# A nanobody against an NTF2 fold immunity protein

The starting design is a 124-residue nanobody with no well-defined way of sitting on its target, an NTF2 fold immunity protein from Acanthopleuribacteraceae (possibly a single domain of it). All structures and binding effects here are computed, and none has been measured.

Target sequence: MIDVKEAVRIASDHFTAFFEGKRVGEQLLEEVELSEDKKLWQITIGYDWQPGSGTASLGPGQRMFKVLHVDVETGAVLAMRKTTF

Starting nanobody: QVQLQESGGGLVQAGGSLRLSCATSTHTLDRYAMAWFRQAPGKEREFVAVLFWKSGVTDYANSVKNRFTISRDNAKNTVYLQMNSLKPEDTAVYYCAASRPLTFNWRSSSYVNWGQGTQVTVSS

Folding the sequences together gives this model.
Amino acid sequence: MIDVKEAVRIASDHFTAFFEGKRVGEQLLEEVELSEDKKLWQITIGYDWQPGSGTASLGPGQRMFKVLHVDVETGAVLAMRKTTF
Amino acid sequence: QVQLQESGGGLVQAGGSLRLSCATSTHTLDRYAMAWFRQAPGKEREFVAVLFWKSGVTDYANSVKNRFTISRDNAKNTVYLQMNSLKPEDTAVYYCAASRPLTFNWRSSSYVNWGQGTQVTVSS
């Protein structure tokens, strides 16, 4: 079984790999929850996204959120879904 | 900025208990992780416990697991550290810290808001 610290690390690594080579700003861990049945860590990551902007953006971009479902027993990332927060 | 004030430290015999308090200056902690760190003389500041305010999720350093409990009182905007079965190696200055949740909330570098610390001394 994995604890919350390891679940957050796994979710962050998965997020970072998905956005490899792209710039996301202000990456924050917005929420950490255990699912009601206790089988999933639900890790919400917020970030600033600026399509095609690179480092030259004049503003913060659009705030976006992903929720990652990490299996409590295996540490597998079972989903990464767009969400509102 | 969040202002933090620790209290409750003191001298206690091994096997004893103390409860530390951390009063905060804000009523809007929903977006915060609250943590306790400690620093013994000549050592780096080490993680003790974290509480993610909104969800109530907590975690602990292995050295204090099952002996210390981090908790909160929403009405008082206060975070607590209940320390049981204290050992001489728990002797340190204990710091309360606050930050927005970050992937590194187990690291002292993730926190920008700190209290001034409260001394805990455990005699053998």
């Amino acid at each position: 079984m994995i604890d919350v610290k390891e679940a957050v690390r796994i979710a962050s690594d998965h997020f970072t790999a998905f956005f490899e080579g792209k710039r996301v700003g202000e990456q924050l861990l917005e929420e950490v929850e255990l699912s009601e049945d206790k089988k999933l860590w639900q890790i919400t990551i917020g970030y600033d996204w600026q399509p095609g902007s690179g480092t030259a953006s004049l503003g913060p971009g659009q705030r976006m959120f992903k929720v990652l479902h990490v299996d409590v027993e295996t540490g597998a990332v079972l989903a990464m879904r767009k969400t509102t927060f | 900025q969040v202002q933090l004030q620790e209290s409750g430290g003191g001298l206690v015999q091994a096997g004893g208990s103390l409860r530390l308090s951390c009063a905060t200056s804000t009523h809007t902690l929903d977006r915060y992780a609250m943590a306790w760190f400690r620093q013994a003389p000549g050592k780096e500041r080490e993680f003790v416990a974290v509480l993610f305010w909104k969800s109530g999720v907590t975690d602990y350093a292995n050295s204090v697991k099952n002996r210390f409990t981090i908790s909160r009182d929403n009405a008082k905007n206060t975070v607590y550290l209940q320390m049981n079965s204290l050992k001489p190696e728990d002797t340190a200055v204990y710091y309360c810290a606050a930050s927005r949740p970050l992937t590194f909330n187990w690291r002292s570098s993730s926190y920008v808001n700190w209290g001034q610390g409260t001394q805990v001394t455990v005699s053998s």

Residues are numbered sequentially along each chain, not by an antibody scheme. Every change is made in the nanobody, and each design is built on and compared with the reference, the best design up to that point.

## The CDR2 and CDR3 loops

With F52Y in CDR2 and R100Y and L102P in CDR3, the nanobody is predicted to perform worse than the reference. The changes add a hydroxyl, remove a positive charge and constrain the backbone, but neither form settles on the target, so I cannot say which matters.

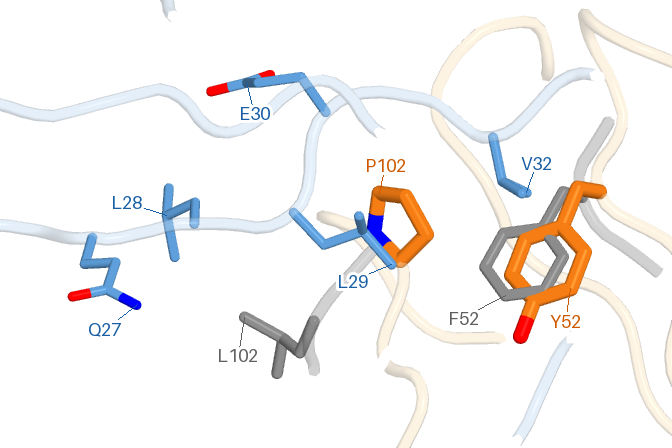
F52Y and L102P near target Q27 to E30 and V32, with old side chains gray, new ones orange and target residues blue. Throughout, dashed lines are the polar contacts of just the one model drawn; only those that persist from model to model count as bonds in the text.

The D59A variant, in CDR2, shows poorer predicted binding. The placement stays uncertain, and simply trimming away the carboxylate does not appear to help.

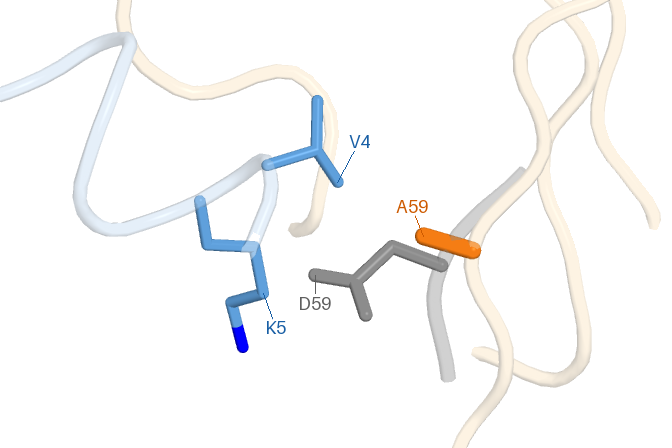
D59A beside target V4 and K5.

Versus the reference, L102M is predicted to be an equally good binder. The flexible methionine just grazes target L29, and the starting design remains the reference.

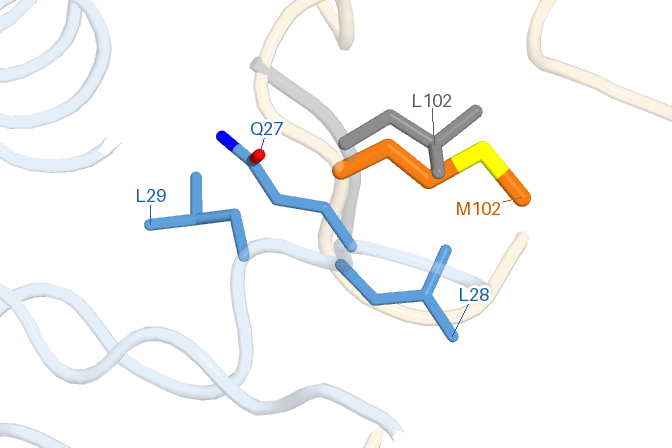
L102M beside target Q27, L28 and L29.

## Along CDR2

F52G with S55N gives a computed loss in affinity. Glycine gives up an aromatic ring while asparagine enlarges a small polar site, but there are no reliable contacts to separate their effects.

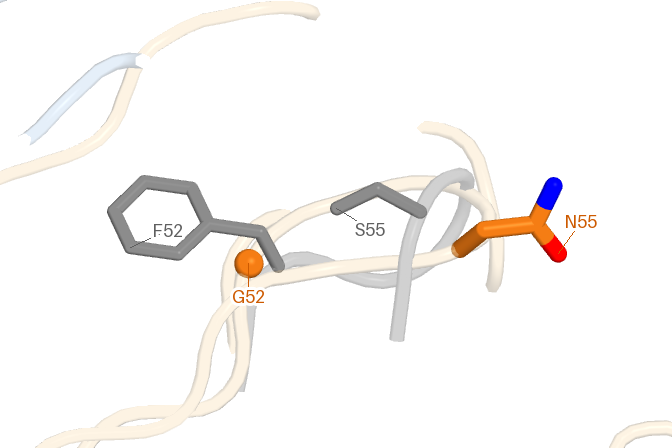
F52G and S55N, with the old binder laid onto the new pose and no target residue close enough to draw.

The predicted effect of S55R with D59L is negative. The pair makes CDR2 more positive and adds bulk, and the nanobody still finds no definite position.

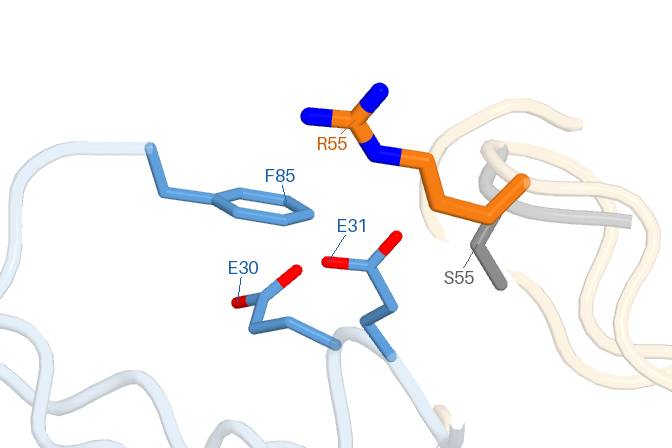
S55R near target E30, E31 and F85, with the old binder laid onto the new pose.

K54I is expected to leave the nanobody binding less tightly. A flexible, charged side chain becomes a branched hydrocarbon. The charge may be useful, although the unresolved placement cannot show why.

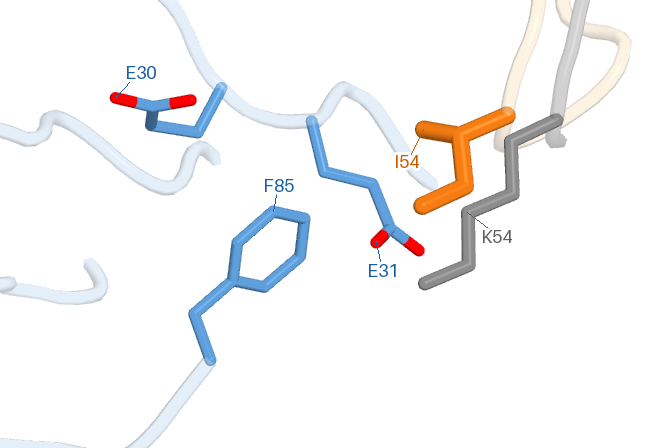
K54I near target E30, E31 and F85.

Combining V57N with the CDR3 changes L102I and W106D gives a form predicted to perform worse. Two hydrophobic side chains turn polar, which could remove useful packing surface, but no dependable contacts confirm that.

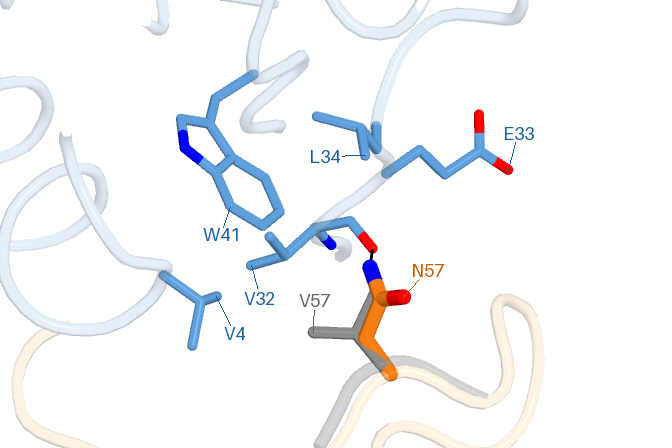
V57N near target V4, V32, E33, L34 and W41.

The V57A variant shows poorer computed binding, again without a settled pose. Both alanine and the earlier asparagine offer less hydrocarbon than valine, so I suspect this position needs nonpolar bulk.

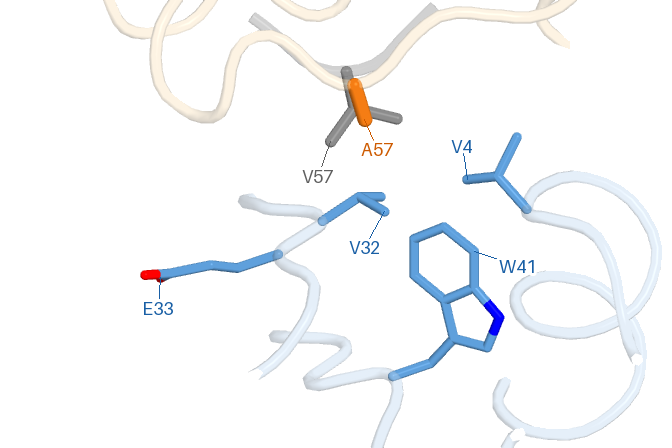
V57A near target V4, V32, E33 and W41.

Versus the reference, S55H is predicted to be the weaker binder. The geometry remains undefined, but this time a larger residue at 55 costs something without any accompanying change.

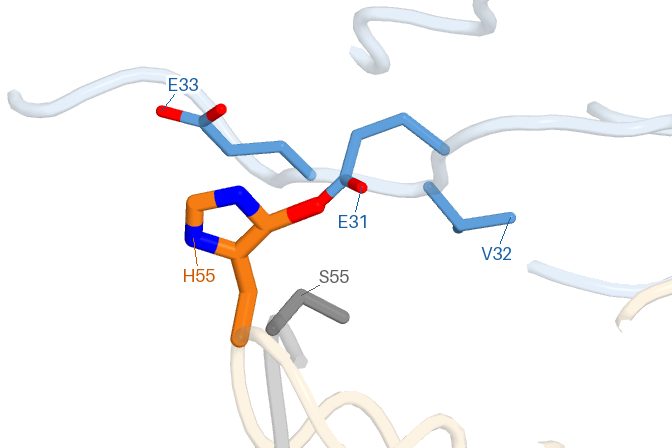
S55H beside target E31, V32 and E33.

D59S brings a predicted gain in affinity and becomes the reference. The nanobody now takes up a defined position, with S59 lightly touching V4 on the target's helix and F52 resting against target L29 and V32. That slight touch hardly explains the gain. Since alanine failed here, as did leucine in a pair, I infer that the site favors a small hydroxyl-bearing residue, beyond merely losing the charge.

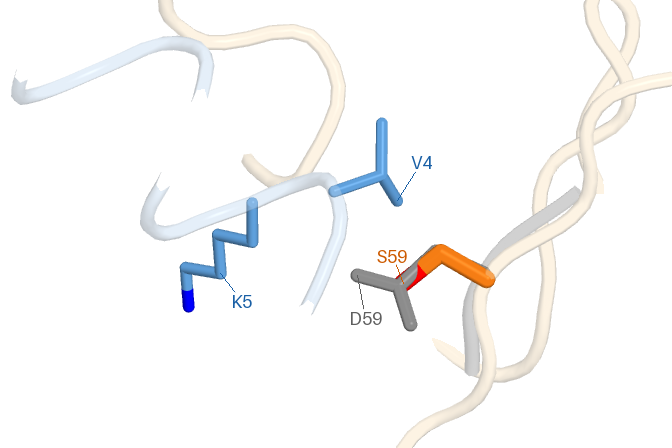
D59S beside target V4 and K5.

The computed effect of F52Y with T58S is strongly negative. In the reference, F52 lies on the target's L29 and V32, and T58 brushes its V4. After the changes the defined pose is gone. A hydroxyl may be unwelcome against those aliphatic side chains, consistent with the earlier F52Y design, but tyrosine is never tested alone and the lost threonine methyl could also matter.

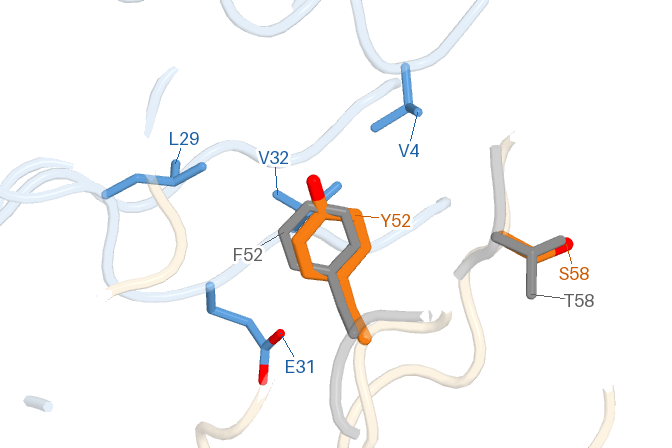
F52Y and T58S near target V4, L29, E31 and V32.

## CDR3 and the target's E26 to L29 stretch

P101R, in CDR3, is predicted to leave the nanobody binding more tightly, and it is carried forward. The proline sat against target L29, whereas arginine lies along target L28 and forms a salt bridge with target E26. Its aliphatic stem and charged tip suit that mixed surface, though freeing the backbone from proline may contribute too.

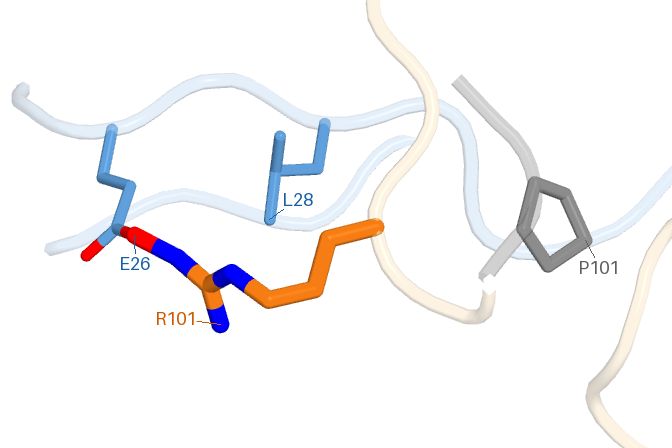
P101R with target E26 and L28, the old binder laid onto the new pose.

With K54R, S55N and F104M together, the nanobody is predicted to perform far worse than the reference. R54 reaches target F85, where lysine only skimmed target E31. N55 keeps serine's hydrogen bond to the target's V32 backbone and adds one to E31.

F104, however, had nestled among target S12, Q27, L28, L29 and I45, and methionine holds none of these. V57 also leaves target E33 and W41, while R101 trades its salt bridge for packing on target L29 and hydrogen bonds to the L29 and E30 backbone. Lost packing plausibly outweighs the new hydrogen bonds, but no single change can be blamed.

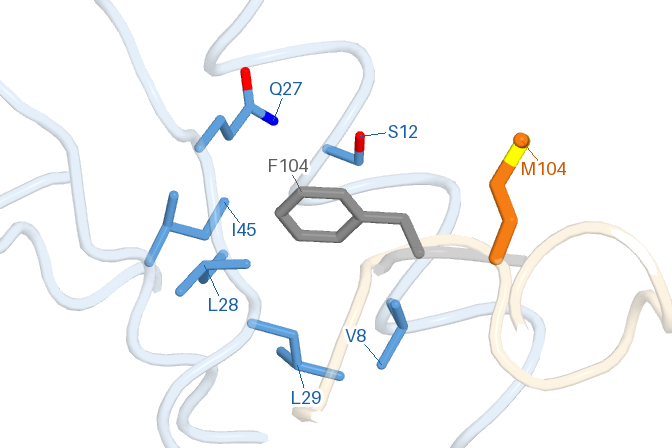
F104M near target V8, S12, Q27, L28, L29 and I45.

## The hydrophobic surface from target V4 to L29

The V57I variant shows essentially unchanged predicted binding and is not kept. Isoleucine retains valine's contacts with target V4, V32 and W41, exchanging E33 for L34. Either branched side chain seems to fill this patch adequately.

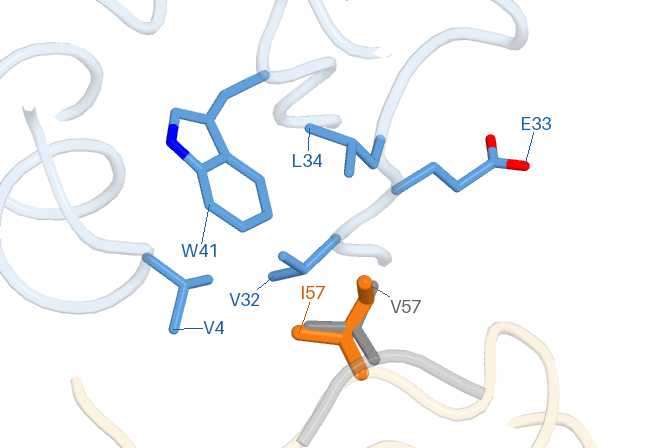
V57I among target V4, V32, E33, L34 and W41.

Versus the reference, A33Y in CDR1 combined with V57I is predicted to be the stronger binder, and both changes are kept. Alanine made no lasting contact, whereas Y33 reaches target L29. I57 meets target V4, L34 and W41.

The pose shifts, bringing F52 onto target V4 and R100 onto target L28. R100 takes over from L102 in backbone hydrogen bonding with target L29, and R101 loses its hold on target E26 and L28. Because V57I alone was neutral, the tyrosine covering an exposed leucine is the likelier source of the gain, though the two changes may cooperate.

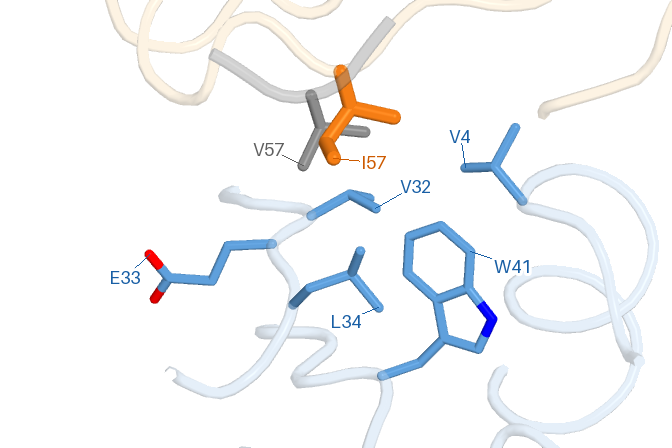
V57I with target V4, V32, E33, L34 and W41.

The CDR3 changes S99G, L102M and Y111F give a computed gain in affinity and form the new reference. Positions 99 and 111 make no persistent target contact before or after, so any effect is presumably indirect. M102 keeps leucine's contacts with target S12, Q27 and I45, swaps L29 for F15, and makes a backbone hydrogen bond with Q27.

Elsewhere, K54 gains a salt bridge with target E31, framework F47 meets target K5, I57 moves from target L34 to V32, and F104 leaves target K5 and V8. Methionine's flexibility may suit the space between helix and strand, but it was neutral in the starting design and cannot take sole credit here.

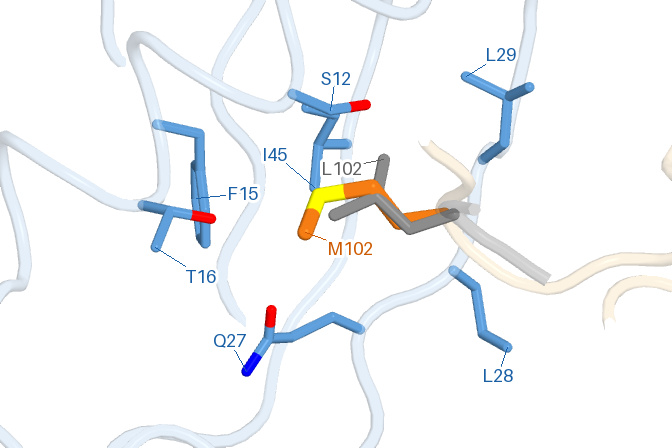
L102M among target S12, F15, T16, Q27, L28, L29 and I45.

## The edge of the target's strand

The predicted effect of S55Y is strongly negative. Serine hydrogen-bonds to the backbone of target V32, and with tyrosine the nanobody no longer holds a clear position. Histidine also did worse, as did arginine and asparagine in combinations, which suggests little room beside this strand.

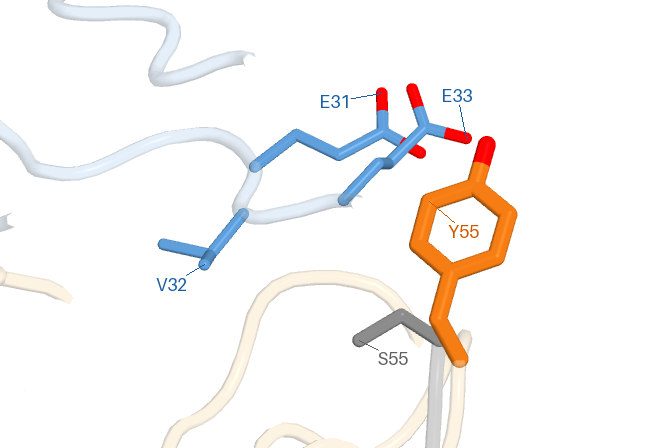
S55Y beside target E31, V32 and E33, with the variant laid onto the earlier design's pose.

R101L is expected to leave the nanobody binding about as tightly, and the reference stays. Both side chains only skim target Q27, L28 and L29. With the E26 salt bridge already gone, the charge appears dispensable in this pose.

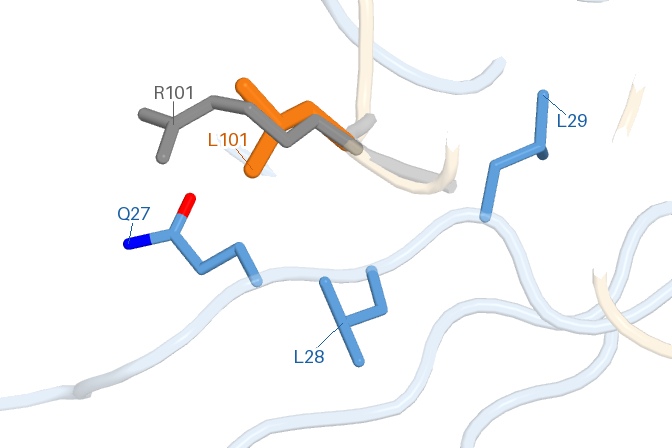
R101L beside target Q27, L28 and L29.

## The assembled interface

The best design carries A33Y, V57I, D59S, S99G, P101R, L102M and Y111F. It has a confidently modelled interface and is predicted to bind far better than the start.

Final nanobody: QVQLQESGGGLVQAGGSLRLSCATSTHTLDRYYMAWFRQAPGKEREFVAVLFWKSGITSYANSVKNRFTISRDNAKNTVYLQMNSLKPEDTAVYYCAAGRRMTFNWRSSSFVNWGQGTQVTVSS

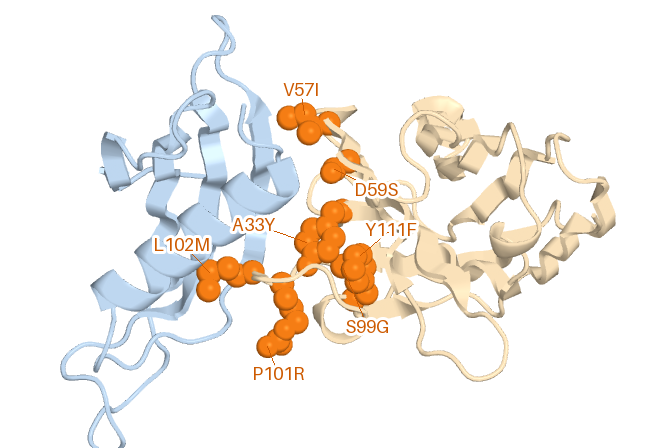
The final complex, with the target pale blue, the nanobody pale orange and side chains that differ from the start as orange spheres.

The predictions favor hydrophobic cover across the target's helix and neighboring strands. That means aromatic rings at nanobody 33 and 52, over target L29 and V4/V32 respectively, valine or isoleucine at 57 against target V4, V32 and W41, and methionine or perhaps leucine at 102 against target S12 and I45. F104 and W106 lie along the helix and seem worth preserving, although they were only changed in combinations.

Polar contacts need a close fit. Serine is favored at 55, bonding to the target's V32 backbone, and at 59, where it ends up hydrogen-bonding to target D3 and K5. The nanobody's main chain pairs with target L29 at position 100 and with Q27 at 102. Positive side chains match the acidic strand, with R31 and R100 meeting target E30 and K54 meeting E31, while position 101 accepts arginine or leucine.

The predictions argue against enlarging 55, shrinking 57, making 54 hydrophobic or putting alanine or aspartate at 59, and more tentatively against replacing F52.